# Tuning an antibody Fv against a 4Fe-4S domain-containing protein

The target is a 4Fe-4S domain-containing protein: MILNPESEVLEELAKSILLAARTAPKAKGVDDIVTALVEKQDIETLASTMERLADEKGPGFAFLKRDAANLRNAGAVILIGVKTSGAAGLDCGACGFKTCAEMLDRQKVEVEFRGPNCMLKHVDLGIAIGAAAAKAKDFCIDNRVMYSIGAAARVSFMQDAHVVFGIPLSVTGKNIFFDRK

The starting Fv, with VH and VL each numbered sequentially: VH: DVQLQESGPSLVKPSQTLSLTCSVTGDSIIVSSLSWIRKFPGNRLEYMGYVSYNGNTKYNPSLKSRISITRDTSKNQYYLDLNSVTTEDTATYYCANRRLDYWGQGTLVTVSA VL: DIVLTQSPATLSVTPGNSVSLSCRASQSVVGNLHWYQQKSHESPRLLIKYTRIRASGIPSRFRGRGRGTRFRLSINSVETEDFGMYFCQQTKKIPSTFGGGTKLEIK

Computed backbone of the complex, before any changes:
């Protein structure tokens, strides 16, 4: 007999949640979405990276340490990011440049994330994240979309992605990611 | 591509201040945080400290009273000042980005009377 | 400070053979352990970050493993350009520290 067996399927359900991110609609059908499941052995490395980022970024970023604690308590963690292969070619101005060629020619800036990027790639990422979060809710899996996990993952494990977000997953009696003390 | 280049005097007298400049150039990546590392004779590496993109600094405690790392974002230049040097500060000095995946060529600084 | 002890200090190898370099930490650094190569007259070059992730442009013959306090860098089929110094570095605790190095030389 296996007591409280629901935690044993969490990693497999995490992969199913990432299917929702993979199949989410993308502008022009160009799939620049990158997904990952964080291995158990990498959780503390990622949490430590979040804490170091908090120290480097200074006042106002203490939430990175709180989110690192949530990461350590998660049952599984998924990462969803985007690596841009270009621009949509619409010259729409939403990225802050008059033409896509002007944006693509711009000197890149890299902090935790790399930019500038085509706005439609960021929309693709948002749709993929939303689809994943919705699927997690369909499975009754507690979760929270976190910039903080994504930033730490981007500077450590997922440098090829330009922007990354993380979603910790939990299947306990309480949603620990919104815990108020 | 990002390139880092150290510059400054190669000889400094004891008790003086060692001052070095790191110049950052490149078309596609701006180094957001800058570290200084030194290599002593005998192949011992020491992480000296960094300045972050928003001006925060962290220093090796062993150097805290003597070290200052500053930057001029308009020139893409970063500066190392090490006060009250002794012959034990003779080393090759490197600048590197925060992740240490881009390094300058290094500059040998000899502290001698 | 976290002390990193690298062994052996010198490792002689014939090109084509494989080697493994050791780095031991005085306390756990989890996976915040990185490997650098430095050849004569060159700057250090990042090889492996976060224990096992190869840096951009690093050949697949370089592999890292370990966790906590015990780490290894493997070089399969050593090539003549691989000779030089190898350093480990921890970034778990301030100050960041480096190991004393392993010299890889031709046998």
């Amino acid at each position: 007999m296996i007591l409280n067996p629901e935690s044993e399927v969490l990693e497999e359900l995490a992969k199913s949640i990432l299917l929702a991110a993979r199949t989410a609609p993308k502008a022009k059908g160009v799939d620049d979405i990158v997904t990952a499941l964080v291995e158990k052995q990498d959780i503390e490395t990622l949490a430590s990276t979040m804490e170091r980022l908090a120290d480097e970024k200074g006042p106002g970023f203490a939430f990175l340490k709180r989110d690192a604690a949530n990461l350590r308590n998660a049952g599984a963690v998924i990462l969803i990011g985007v690596k841009t292969s270009g621009a949509a070619g619409l010259d729409c101005g939403a990225c802050g440049f008059k033409t896509c060629a002007e944006m693509l020619d711009r000197q890149k800036v890299e902090v935790e994330f790399r930019g500038p990027n085509c706005m439609l790639k960021h929309v693709d990422l948002g749709i993929a994240i939303g689809a994943a979060a919705a699927k997690a809710k369909d499975f009754c899996i507690d979760n929270r979309v976190m910039y903080s996990i994504g930033a730490a993952a981007r500077v450590s494990f997922m440098q090829d992605a330009h922007v990354v977000f993380g979603i910790p997953l939990s299947v306990t009696g309480k949603n620990i990611f919104f815990d108020r003390k | 591509d990002v390139q880092l280049q150290e510059s400054g005097p190669s000889l400094v007298k004891p008790s003086q201040t060692l001052s070095l400049t790191c110049s950052v150039t490149g078309d596609s990546i701006i180094v957001s945080s800058l570290s200084w590392i030194r290599k002593f004779p005998g192949n011992r590496l020491e992480y000296m400290g960094y300045v972050s993109y928003n001006g925060n600094t962290k220093y090796n405690p062993s150097l805290k009273s003597r070290i200052s790392i500053t930057r001029d974002t308009s020139k893409n230049q970063y500066y190392l000042d090490l006060n009250s040097v002794t012959t034990e500060d003779t080393a090759t000095y490197y600048c590197a980005n925060r992740r240490l995946d881009y390094w300058g060529q290094g500059t040998l600084v000899t502290v001698s009377a | 400070d976290i002390v990193l002890t690298q062994s052996p200090a010198t490792l002689s190898v014939t090109p084509g053979n494989s080697v493994s370099l050791s780095c031991r930490a005085s306390q756990s650094v989890v996976g915040n352990l990185h490997w650098y190569q430095q050849k004569s007259h060159e700057s250090p070059r990042l090889l492996i970050k976060y224990t096992r992730i190869r840096a951009s442009g690093i050949p697949s013959r370089f592999r890292g493993r370990g966790r906590g306090t015990r780490f290894r860098l493997s070089i399969n089929s050593v090539e003549t350009e691989d000779f030089g110094m190898y350093f480990c570095q921890q970034t778990k605790k301030i100050p960041s520290t480096f190991g004393g190095g392993t010299k890889l030389e031709i046998k």

All structures and effects on binding described here are computed predictions rather than measurements.

## VL G31D

In CDR-L1, VL G31 hydrogen-bonds to target T45 through its backbone. Does G31D hurt or help binding?

It is predicted to hurt badly, and the starting design remains the incumbent. No reliable binding pose emerges. Aspartate may crowd a close backbone contact while bringing negative charge near target D42.

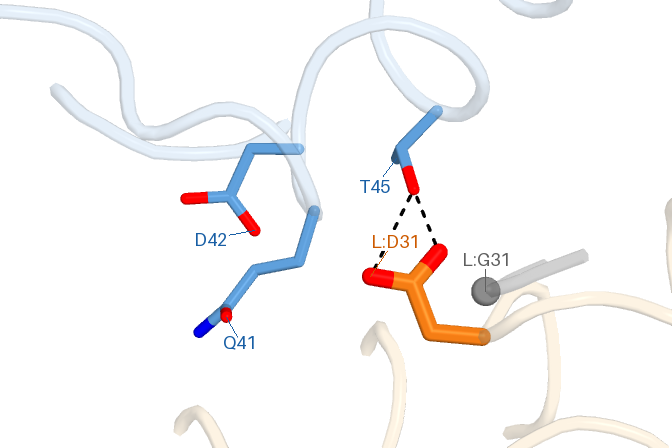
VL G31D with target Q41, D42 and T45; the old side chain is gray, the new one orange and target residues blue. These views use one predicted model apiece and draw its polar contacts as dashes; the text goes by what most predictions agree on, which may be fewer bonds.

## VH S32G

VH S32, in CDR-H1, rests against target V111. Should S32G be considered a gain-of-binding substitution?

Yes, it gains predicted binding and becomes the incumbent. Glycine only grazes target E56 and E110, while VL N32 picks up a hydrogen bond to target S48. Removing the side chain may let the loop settle more comfortably against the target.

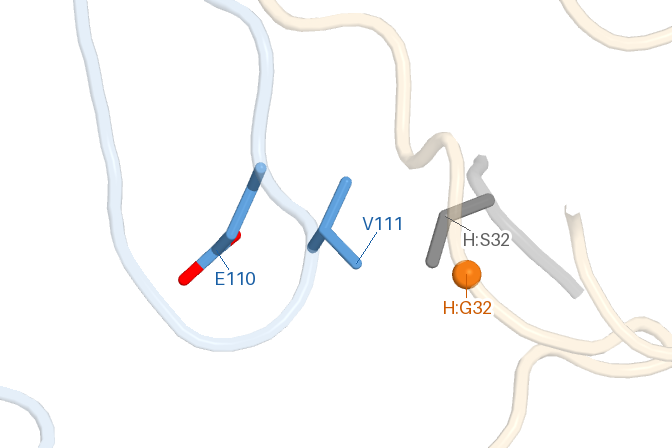
VH S32G with target E110 and V111.

## VH G32H

G32H puts a ring where that glycine skims target E56 and E110. Does this candidate retain less modelled affinity than the incumbent?

Yes, it is predicted to retain far less, so glycine stays. Histidine hydrogen-bonds to target E56 and E112 and presses against E56 and V111. However, VH V31 loses its backbone pairing with target E110 and its contact with V111, and VH S33 loses a hydrogen bond to target E56. The new contacts apparently cannot repay what the neighbors give up.

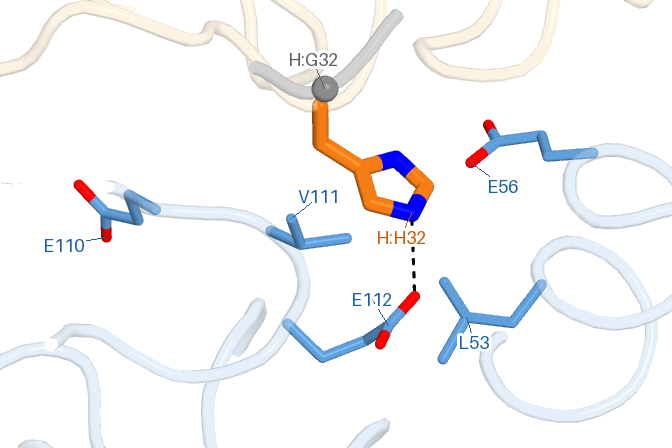
VH G32H with target L53, E56, E110, V111 and E112.

## VH G32K + VH S33R + VL I53P

VH G32 lightly touches target E56 and E110, VH S33 lies against and hydrogen-bonds to target E56, and VL I53, in CDR-L2, leans on target F157. Is weaker binding expected from G32K + S33R + I53P?

Yes, much weaker binding is predicted, and the incumbent stands. The complex cannot be modelled with confidence. Long side chains could crowd CDR-H1, and proline could distort CDR-L2, but their effects cannot be separated.

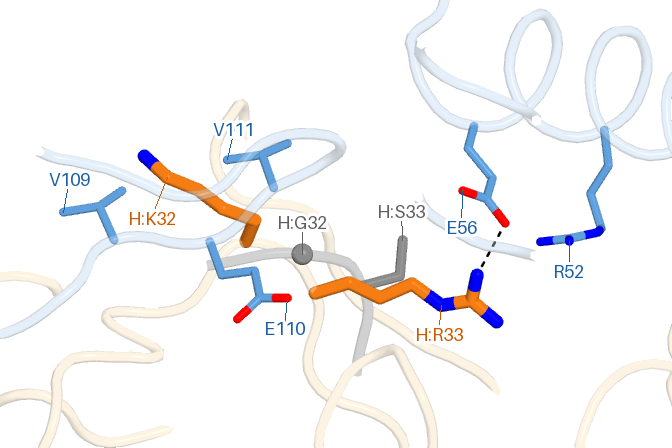
VH G32K + VH S33R with target R52, E56, V109, E110 and V111.

## VH I30H

VH I30, in CDR-H1, just reaches target E110. Which better describes I30H as modelled: a stronger binder than the incumbent, or a weaker one?

A far weaker one in the prediction, so isoleucine stays. With no dependable pose, the cause is uncertain. A polar ring may support this loop less well than a branched hydrophobic side chain.

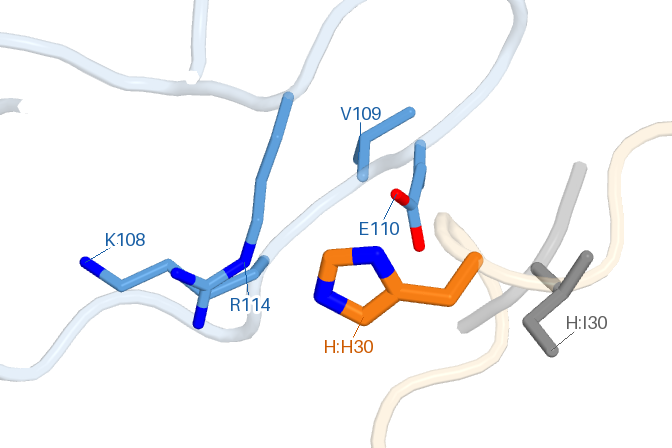
VH I30H overlaid on the incumbent's pose, with target K108, V109, E110 and R114.

## VH K58R + VL V30R + VL K49T

VH K58 in CDR-H2 brushes target D55, VL V30 in CDR-L1 sits against target E44, and framework residue VL K49 hydrogen-bonds to target Q159. Does K58R + V30R + K49T help or hurt?

It hurts predicted binding severely, and none of the substitutions is kept. No convincing pose is found, and no single change can be blamed. Placing arginines near acidic residues evidently does not guarantee a gain.

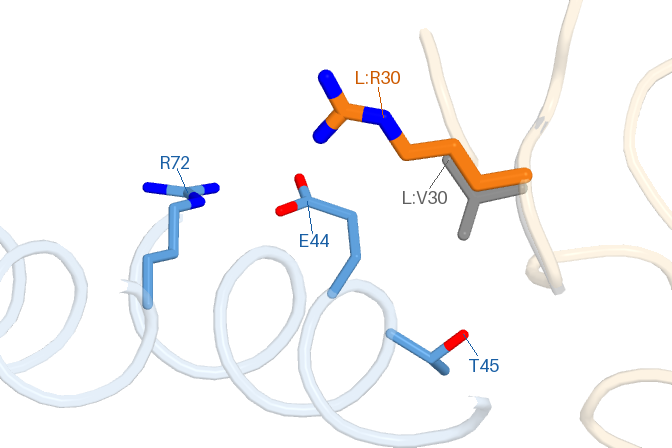
VL V30R overlaid on the incumbent's pose, with target E44, T45 and R72.

## VL V30Y

V30Y changes only the VL valine that meets target E44. Does it count as a gain-of-binding substitution?

Yes, modelled binding improves, and it joins VH S32G in the incumbent. Tyrosine lies against the same E44. Its broad ring may cover more of the glutamate's carbon chain, while its hydroxyl tolerates polar surroundings.

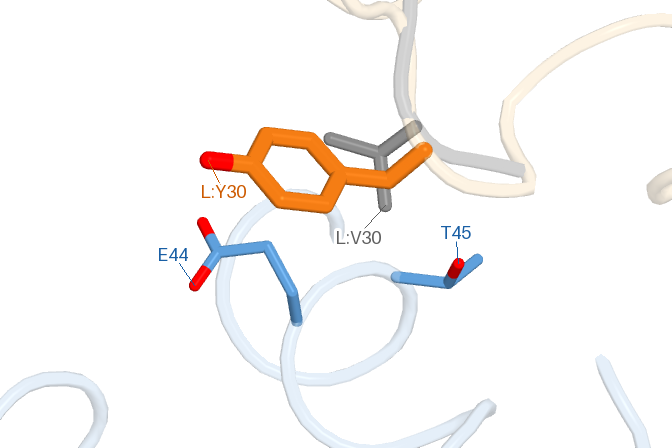
VL V30Y with target E44 and T45.

## VH T57I + VH D101G + VL I94F

VH T57 in CDR-H2 and VH D101 in CDR-H3 make no lasting target contact, and VL I94 in CDR-L3 grazes target D55. Does T57I + D101G + I94F retain less computed affinity than the incumbent?

No, it is predicted to hold more, and all three substitutions carry forward. None of the new residues touches the target consistently. Elsewhere, VH K58 gains a salt bridge to target D55, and VH R99 no longer sits near the like-charged target R154, although VL R52 loses its salt bridge to target E39. The benefit seems indirect and cannot be assigned to one substitution.

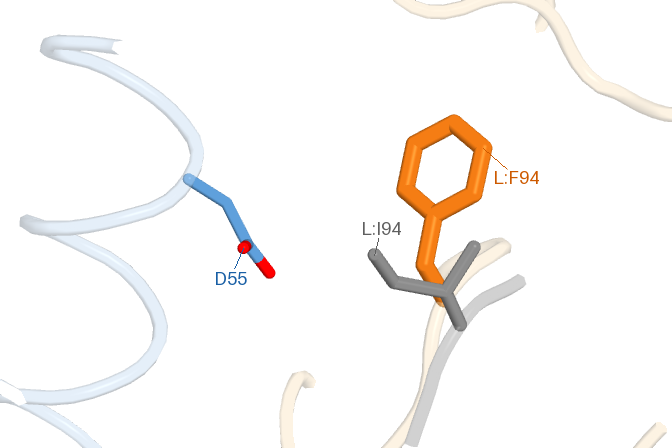
VL I94F with target D55.

## VH N54W

In CDR-H2, VH N54 hydrogen-bonds to the backbone of target K57. Would one expect N54W to bind less well?

No, comparable binding is expected, and the incumbent is unchanged. Tryptophan spreads over target E56, K57, V111 and E112, and VH V31 gains packing against target E110. Hydrogen bonds from VH Y53 to target K57 and from VH R99 to the target V111 backbone disappear, so gains and losses plausibly cancel.

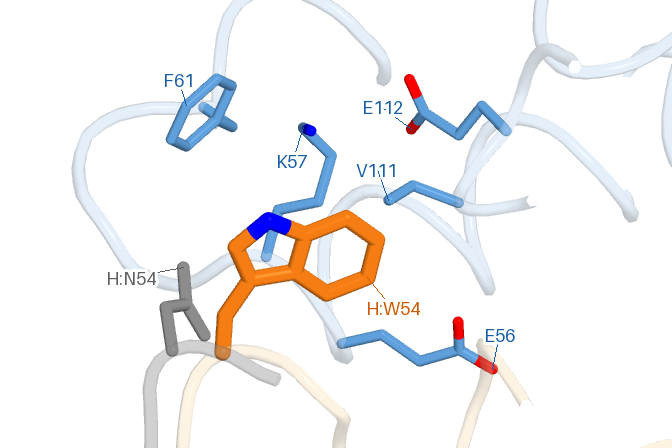
VH N54W with target E56, K57, F61, V111 and E112.

## VH L34W

VH L34, in CDR-H1, has no consistent contact with the target. Is the L34W candidate predicted to be a stronger binder or a weaker one?

A weaker one, as computed, so leucine stays. Tryptophan does not engage the target either. VL gains contacts with target V155, F157 and Q159, but VH I29 loses its hold on target Q107 and K108, and VH Y53 loses its hydrogen bond to target K57. Extra bulk within VH may displace the binding loops.

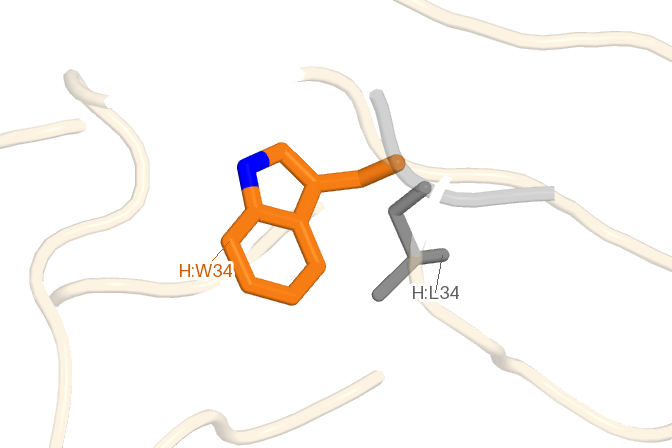
VH L34W, with no target residue close enough to draw.

## VL Y50R

VL Y50, in CDR-L2, nestles against target T45 and S156. Does Y50R hurt or help binding?

It hurts greatly in the prediction, and tyrosine is retained. The candidate has no trustworthy pose. A flexible, charged arginine probably cannot reproduce the ring's fit against these small helical residues.

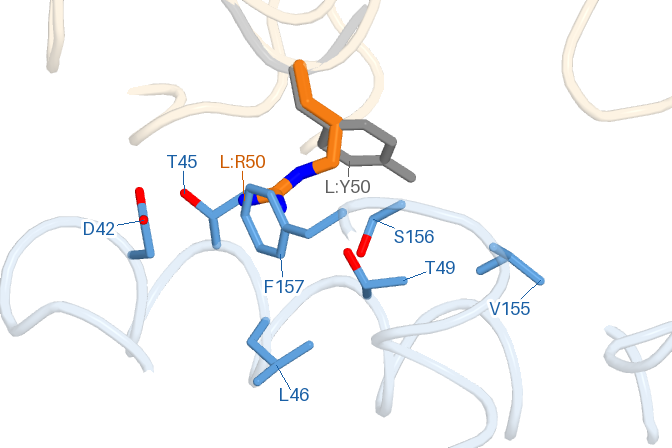
VL Y50R overlaid on the incumbent's pose, with target D42, T45, L46, T49, V155, S156 and F157.

## VH N54Y

N54Y replaces the VH asparagine that bonds to the backbone of target K57. Should it be considered a gain-of-binding substitution?

No, its predicted effect is neutral, and asparagine stays. Tyrosine hydrogen-bonds to target K57 and rests against it, but neighboring VH Y53 loses its own bond to that lysine and its contact with target V111. As with tryptophan, one set of contacts appears to replace another.

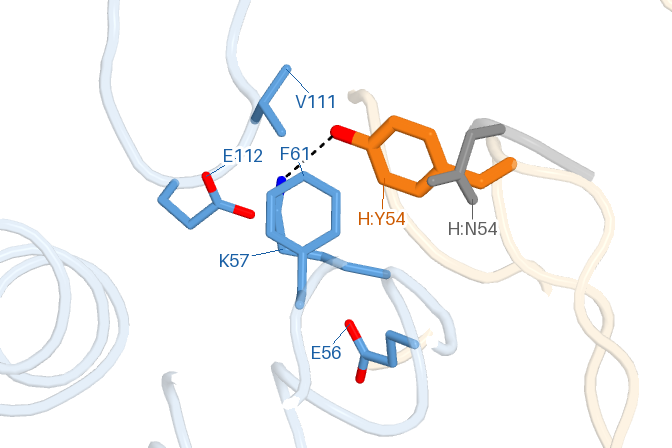
VH N54Y with target E56, K57, F61, V111 and E112.

## VH Y50H + VH R98P + VL R54Y

Target E56 lies against VH Y50 in CDR-H2 and forms a salt bridge with VH R98 in CDR-H3. VL R54, in CDR-L2, skims target Q159. Does Y50H + R98P + R54Y retain less predicted affinity?

Yes, its computed affinity is far lower, and the incumbent stands. The Fv adopts a different pose, in which none of the new residues keeps a target contact. Losing the grip on target E56 is a plausible cause, though no substitution is tested alone.

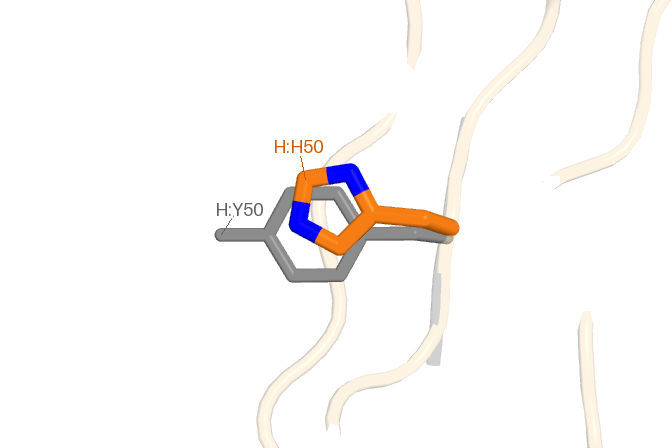
VH Y50H, with the incumbent overlaid on the candidate's pose and no target residue close enough to draw.

## VL N32R

VL N32, in CDR-L1, hydrogen-bonds to target R52 in the incumbent. Would N32R be expected to bind less well?

Yes, far weaker binding is predicted, so asparagine remains. The Fv cannot be placed reliably on the target. Arginine likely brings both excess bulk and charge repulsion next to target R52.

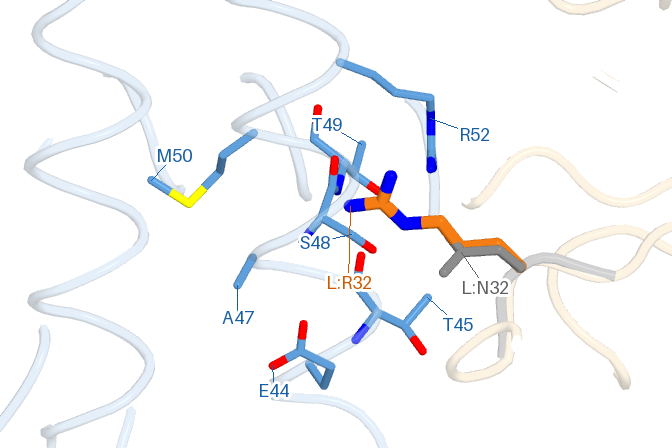
VL N32R overlaid on the incumbent's pose, with target E44, T45, S48, T49 and R52 among the residues drawn.

## VH I30L

I30L moves the branch point of the VH side chain that grazes target E110. Which better describes this candidate's modelled binding, stronger or weaker?

Weaker, by prediction, and isoleucine is kept. Leucine contacts target K108 and E110, and VH D27 engages target Q107. Yet VH G26 and VH I29 lose their backbone hydrogen bonds to target Q107 and K108, respectively, and VH I29 no longer rests on Q107. Together with I30H, this suggests that isoleucine helps hold the loop in shape.

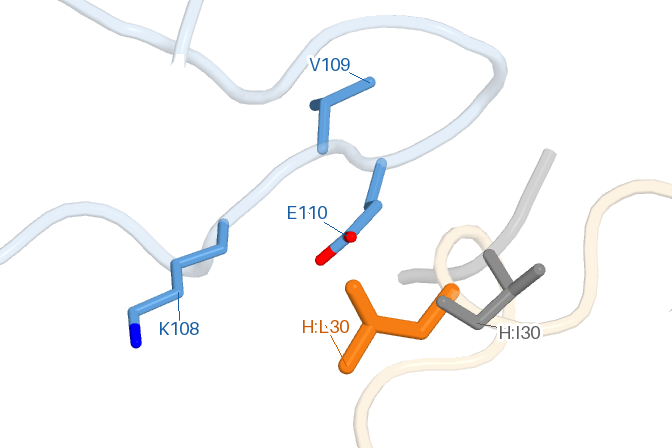
VH I30L with target K108, V109 and E110.

## What the target wants from a binder

The best design carries VH S32G + VH T57I + VH D101G + VL V30Y + VL I94F. It has a confidently modelled interface and is predicted to bind far better than the starting Fv.

Its sequence: VH: DVQLQESGPSLVKPSQTLSLTCSVTGDSIIVGSLSWIRKFPGNRLEYMGYVSYNGNIKYNPSLKSRISITRDTSKNQYYLDLNSVTTEDTATYYCANRRLGYWGQGTLVTVSA VL: DIVLTQSPATLSVTPGNSVSLSCRASQSVYGNLHWYQQKSHESPRLLIKYTRIRASGIPSRFRGRGRGTRFRLSINSVETEDFGMYFCQQTKKFPSTFGGGTKLEIK

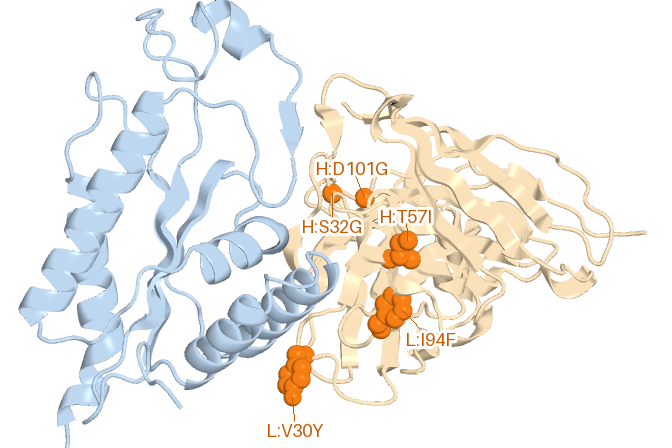
The final complex, with the target pale blue, the binder pale orange and side chains that differ from the start as orange spheres.

The predictions favor a CDR-H1 that lies along the target's strand, with VH I29 and V31 pairing backbone to backbone with target K108 and E110. Among the residues tried, isoleucine at VH 30, glycine at VH 32 and leucine at VH 34 serve best.

Around target D55, E56 and K57, the favored design supplies positive charge from VH K58, R98 and R99, aromatic packing from VH Y50, and hydrogen bonds from VH S52, Y53, N54 and N56. VH 54 accepts large aromatics without benefit.

In VL, the predictions favor tyrosines at 30 and 50, glycine at 31 and neutral asparagine at 32, all facing the target's helices. VL R52 adds a salt bridge to target D42, VL I53 a hydrophobic contact with target F157, and VL K49 a hydrogen bond to target Q159.

They disfavor bulk at VH 32 or 34, aspartate at VL 31, and arginine at VL 32 or 50. They also warn against gaining side-chain contacts at the expense of CDR-H1's backbone hydrogen bonds.